# Fitting a nanobody around a tyrosine on an NTP pyrophosphatase

Let's begin with a tyrosine. It sits on a helix of our target, an NTP pyrophosphatase (non-canonical NTP hydrolase) from Actinomycetes, and offers a nanobody both a ring to pack against and a hydroxyl for hydrogen bonds. Every structure here is computed, and every effect comes from comparing modelled interfaces, with nothing measured.

Target: MDIEELSERLEKISVRYGELLDFERDADWFLLKLQEELGELTQAYLQHTGRARTKGQTAEQIRDTLHQEFADVFCQLLLLARQHNVDLPGEIERKWLVREV

Starting nanobody: EVQLVESGGGVVQPGGSLRLSCAASGFLFRNALMYWYRQAAGIERELIAAISSKGKTIYVDSVKGRFTISRDNSENTMYLQMNSLRAEDTGLYYCARDNKESTNFAFSIGRLSWGQGTLVTVSS

Here is the predicted structure of the unmutated complex.
Amino acid sequence: MDIEELSERLEKISVRYGELLDFERDADWFLLKLQEELGELTQAYLQHTGRARTKGQTAEQIRDTLHQEFADVFCQLLLLARQHNVDLPGEIERKWLVREV
Amino acid sequence: EVQLVESGGGVVQPGGSLRLSCAASGFLFRNALMYWYRQAAGIERELIAAISSKGKTIYVDSVKGRFTISRDNSENTMYLQMNSLRAEDTGLYYCARDNKESTNFAFSIGRLSWGQGTLVTVSS
């Protein structure tokens, strides 16, 4: 599955959720939502490293939550990038992959 | 403990109707985003309908106009009214709930919790 296909599928899901929740995704929402998801990832990280309350969760449940927050952050970043017509694979090629040995 | 218990499945003739129920416990049902999925033999589960805490609904095209999702928050129960049933509607029907509550900027997609399923068979 390539990033462009994933981005299109995520957009359709996000639009459907907005309709279901009667919520308008205005331009600022994409960045603010990404910040919220990063905050949730941070909280899961602190739980995983023993620096925050576990709230009765097992180590396995804490790890699962951490993994889910990585997915949430990545998906929300794709949605934000889509709103700005960012060619993520192309930028990654130009800045990072050109340095491969 | 989160529990989702489906009921109301059975055998019905084509063109018939069934009403499924999903009894929920162990979470704040009135705030939950709830779903019906179905699984035919040899196929992955597919979403068929969703209902928000405020009663807003969505349906996939294949069931639109034939199925109606609803909820009764006083009974912690979600329903699926299935009319004009077809052979291709045969399958195991699951209710599911999103484990994240939706609030203002908390428009987030959680993991789904699943019931055990109730079998619907449409045959002559």

With each chain numbered sequentially, our tyrosine is target Y17. The binder's Y35 and D98 hydrogen-bond to it, while its L33, F107 and I109 pack around it. Nearby, CDR2 covers target L20. We compare each mutant with the baseline, the best design so far.

## A106G

In CDR3, A106 only grazes target K33. With glycine, predicted affinity rises sharply, and this becomes our baseline.

G106 brushes target F23 and W29, while neighbouring binder F105 gains a backbone hydrogen bond to target W29 and packing against E36. Losing the methyl probably lets the loop settle closer.

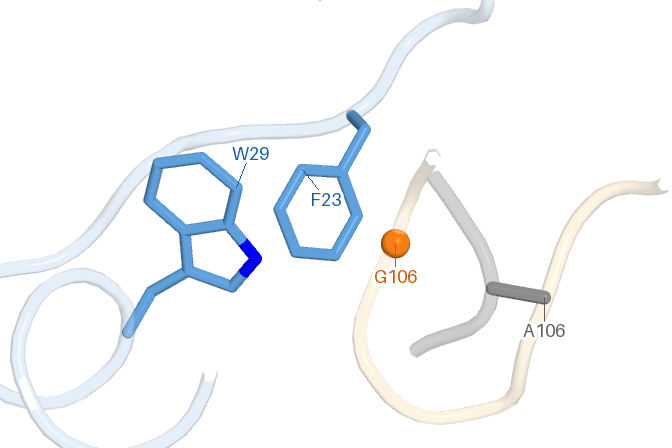
A106G beside target F23 and W29, with the old side chain gray, the new residue orange and the target's residues blue. Dashes in these pictures mark polar contacts in a single prediction; the text goes by what most predictions agree on, which may be fewer bonds.

## A50G+G106A+F107S

In CDR2, A50 rests on target L20. G106 skims target F23 and W29, and F107 nestles among target S14, Y17, G18, L21, F23, R25 and W29. This mutant scores far below the baseline.

G50 and S107 keep only faint contacts, although A106 makes a backbone hydrogen bond to target K33. Emptying the aromatic pocket looks costly, but the helpful glycine is gone too, so we cannot apportion blame.

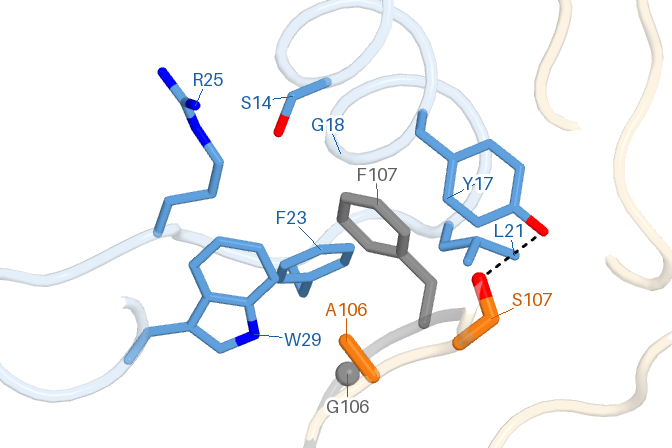
F107S and G106A, with target residues including Y17, L21, F23 and W29.

## S52V+K56R+T57I

All three CDR2 residues touch target L20, T57 only lightly. K56 also hydrogen-bonds to the target's E19 backbone and forms a salt bridge with its D22. We get a large predicted loss.

V52 still meets target L20, and I57 has no stable partner. R56 bonds to the target's E19 and L20 backbones but loses the salt bridge. That loss, or crowding by valine, could be responsible.

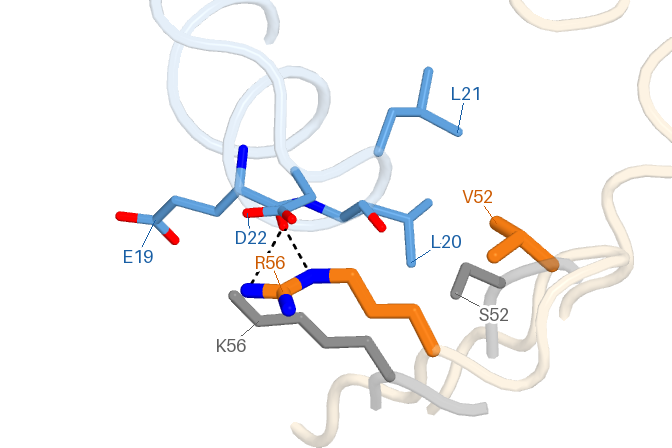
K56R and S52V beside target E19, L20, L21 and D22.

## T103S+F105R+R111P

In CDR3, T103 grazes target K33 and E36, F105 lies against target L32 and E36, and R111 against target Q68. Predicted binding is greatly reduced.

R105 keeps target L32 and the backbone bond to W29, but S103 disengages and P111 hardly reaches Q68. Binder K100 also loses salt bridges to target E69 and D72, suggesting a shift across the loop.

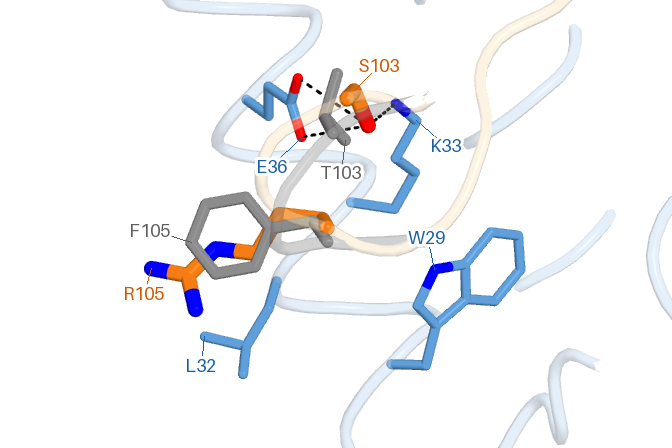
F105R and T103S beside target W29, L32, K33 and E36.

## A50L

Now consider A50, whose methyl sits against target L20. Leucine scores below the baseline.

It packs against the same residue, so the contacts offer no explanation. Perhaps space is tight.

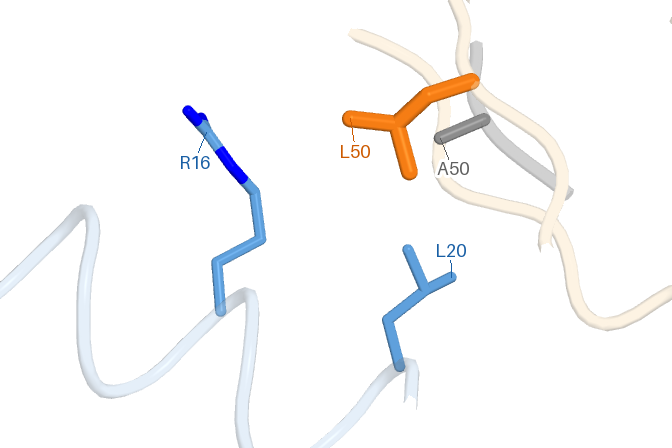
A50L beside target R16 and L20.

## T57S

T57 makes glancing contact with target L20. With serine, predicted binding is essentially unchanged, and the baseline keeps threonine.

Serine touches just as lightly, so the methyl seems to contribute little.

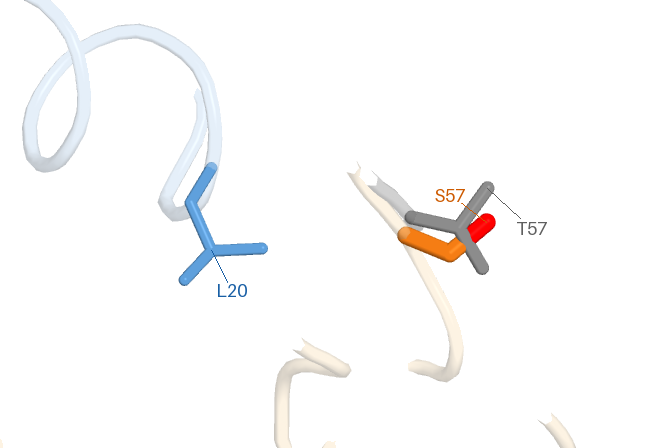
T57S beside target L20.

## S52V

Here S52, which packs against target L20, changes on its own. Predicted affinity falls steeply.

Valine reaches both target L20 and L21, so extra contact is no guarantee of improvement. Its branched side chain may wedge the surfaces apart, and this edit could account for the earlier CDR2 triple mutant's loss.

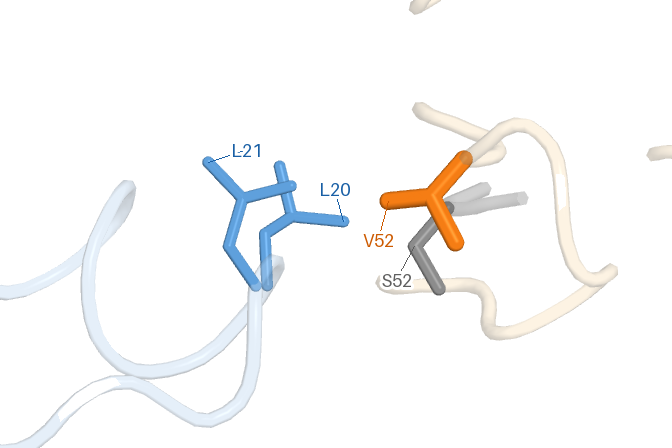
S52V beside target L20 and L21.

## S108W

Back in CDR3, S108 hydrogen-bonds to target K33. Tryptophan brings a large predicted loss.

The ring lies across target E36, E37 and E40, the hydrogen bond disappears, and binder K100 loses its salt bridge to E40. Covering carboxylates without supplying polar partners is probably expensive.

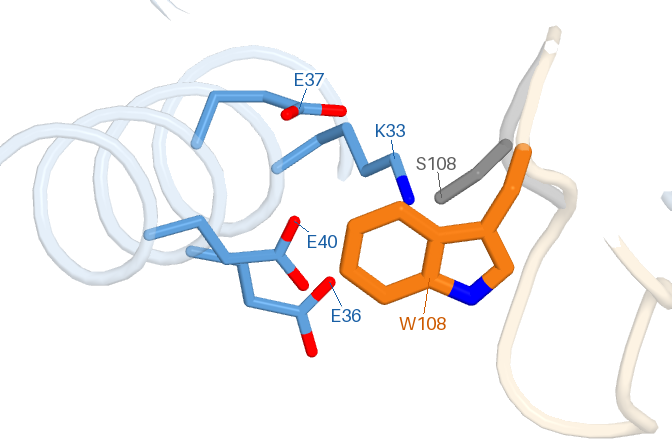
S108W beside target K33, E36, E37 and E40.

## S108T

Take the same serine, bonded to target K33, and make it threonine. The mutant scores about level with the baseline, so serine stays.

T108 bonds to target K33 and E37, but binder K100 loses its bridge to target E40, and F107 its packing on target G18. These changes may cancel out.

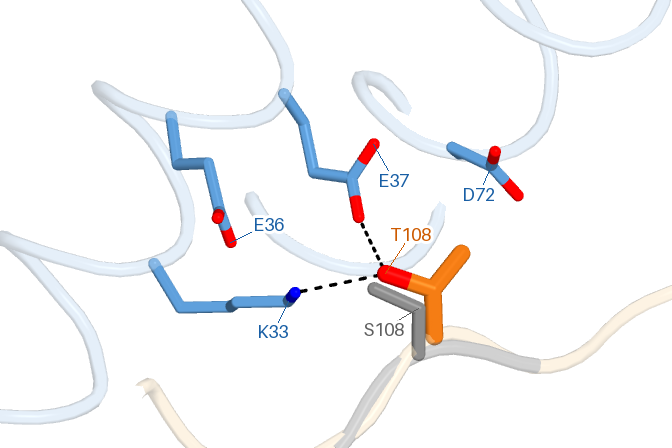
S108T beside target K33, E36, E37 and D72.

## D98T

Near the start of CDR3, D98 hydrogen-bonds to target Y17. Predicted binding is reduced with threonine.

T98 makes no lasting contact with the target. The carboxylate probably reaches the tyrosine hydroxyl in a way threonine cannot.

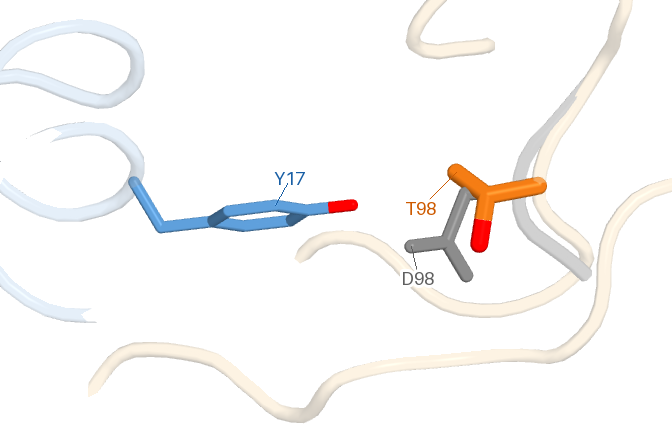
D98T beside target Y17.

## G106I

We return to G106, lightly touching target F23 and W29. Isoleucine scores far below the baseline.

The model cannot place this mutant reliably, so we have no contacts to interpret. Since glycine also outscores alanine, the loop likely needs flexibility or minimal bulk here.

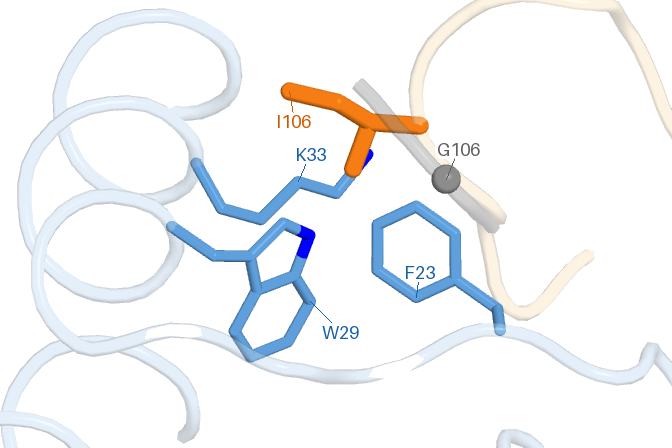
G106I with target F23, W29 and K33.

## T103L+F105G+R111Y

T103 skims target K33 and E36, F105 engages target W29, L32 and E36, and R111 leans on target Q68. Predicted affinity falls a long way.

Y111 retains its partner, but L103 has none and G105 merely brushes target F23. Binder K100 also loses its bridge to target D72. Removing the ring at 105 is a plausible cause, though it is not isolated.

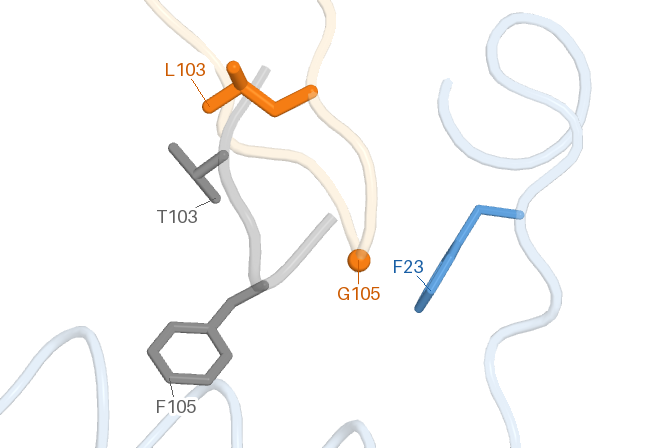
F105G and T103L with target F23.

## I109F

In CDR3, I109 packs against target Y17. Phenylalanine gives a predicted gain and joins the baseline.

The ring spans target I13 and Y17, and binder I58 now reaches Y17 too. That wider coverage apparently outweighs the costs: binder L33 and A50 stop packing on target L20, and binder Y35 loses its hydrogen bond to the tyrosine.

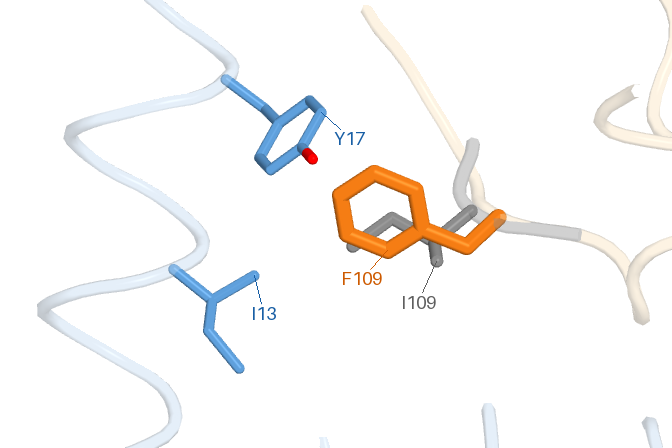
I109F beside target I13 and Y17.

## N104L+F105P+R111Y

N104 grazes target E36, F105 packs there and bonds through its backbone to target W29, and R111 meets target Q68. The predicted loss is large.

Y111 holds its contact, while L104 loses touch and P105 only skims target F23. Proline lacks a backbone NH and restricts the loop, which may explain the missing W29 bond, although the other edits could share the cost.

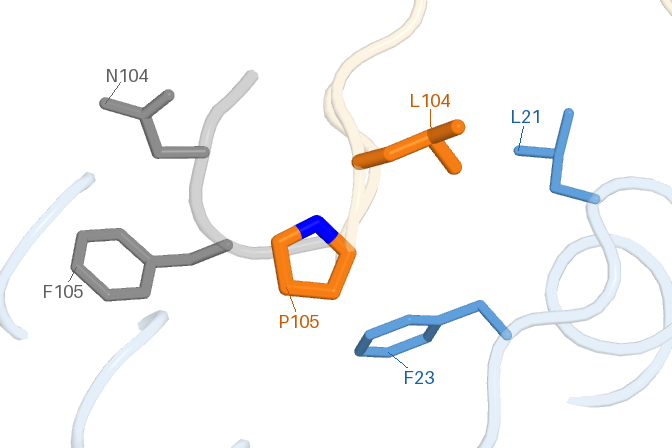
F105P and N104L with target L21 and F23.

## T57S+I58D+F105Y

T57 brushes target L20, I58 lies against target R16, Y17 and L20, and F105 engages target W29 and E36. Predicted binding is improved, and all three edits carry forward.

D58 forms a salt bridge with target R16, while S57 and Y105 keep their predecessors' contacts. Binder S52 stops packing on target L20. The charge pair is an appealing explanation, but no mutant tests it alone.

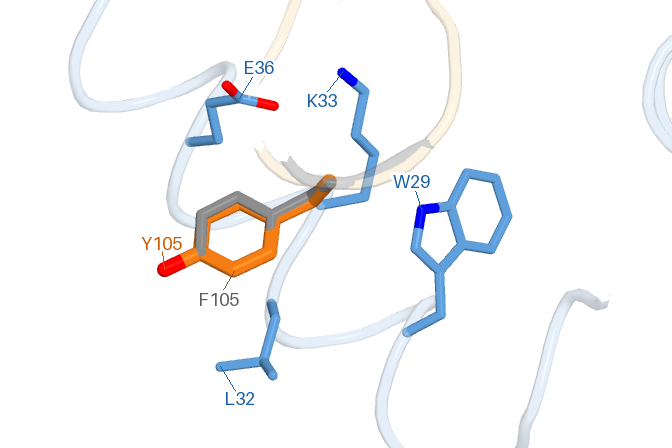
F105Y beside target W29, L32, K33 and E36.

## Y35R+S57D+F107R

In CDR1, Y35 rests on target Y17. S57 grazes target L20, and F107 fills the pocket formed by target S14, Y17, G18, L21 and F23. The combination scores far below the baseline.

R35 and D57 make only light contact, R107 keeps just target Y17 and L21, and binder K100 and T103 lose polar contacts. Placing charges where rings covered a largely nonpolar surface is a likely penalty.

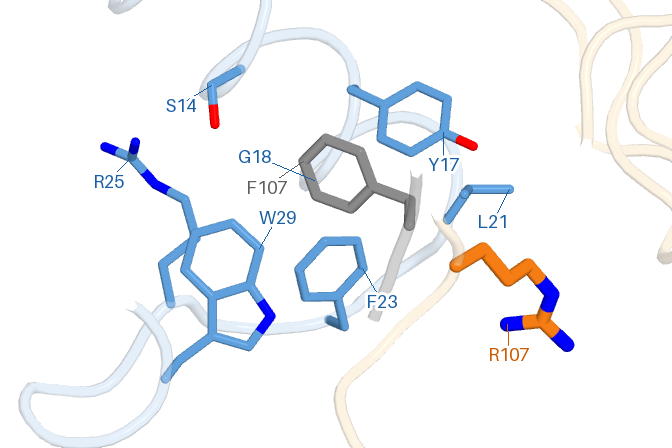
F107R with target residues including Y17, L21, F23 and W29.

## T57S+I58D+F105Y+A106G+I109F

These edits make up our best design, which scores far above the start and has a confidently predicted interface.

Final nanobody: EVQLVESGGGVVQPGGSLRLSCAASGFLFRNALMYWYRQAAGIERELIAAISSKGKSDYVDSVKGRFTISRDNSENTMYLQMNSLRAEDTGLYYCARDNKESTNYGFSFGRLSWGQGTLVTVSS

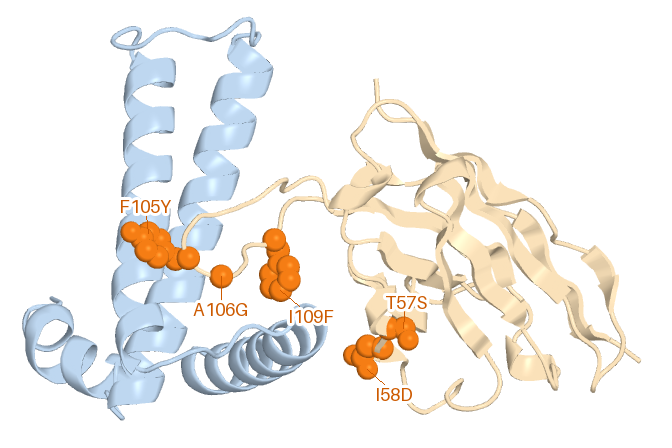
The whole final complex, with the target pale blue, the binder pale orange and side chains that differ from the start as orange spheres.

So what does this target want? The predictions favor aromatic rings around its Y17, supplied by binder Y35, F107 and F109, with glycine at 106 and aspartate at 98. At the charged edge, they favor a small hydroxyl side chain at 108, facing target K33 and E37. A ring at 105 near target W29 and E36, and an acid at 58 opposite target R16, also look suitable, though their support, like that for Y35 and F107, comes from combined edits.

The predictions argue against extra bulk at binder positions 50, 52 and 106, against a large ring at 108 over the target's glutamates, and, less directly, against giving up the rings at 105 and 107.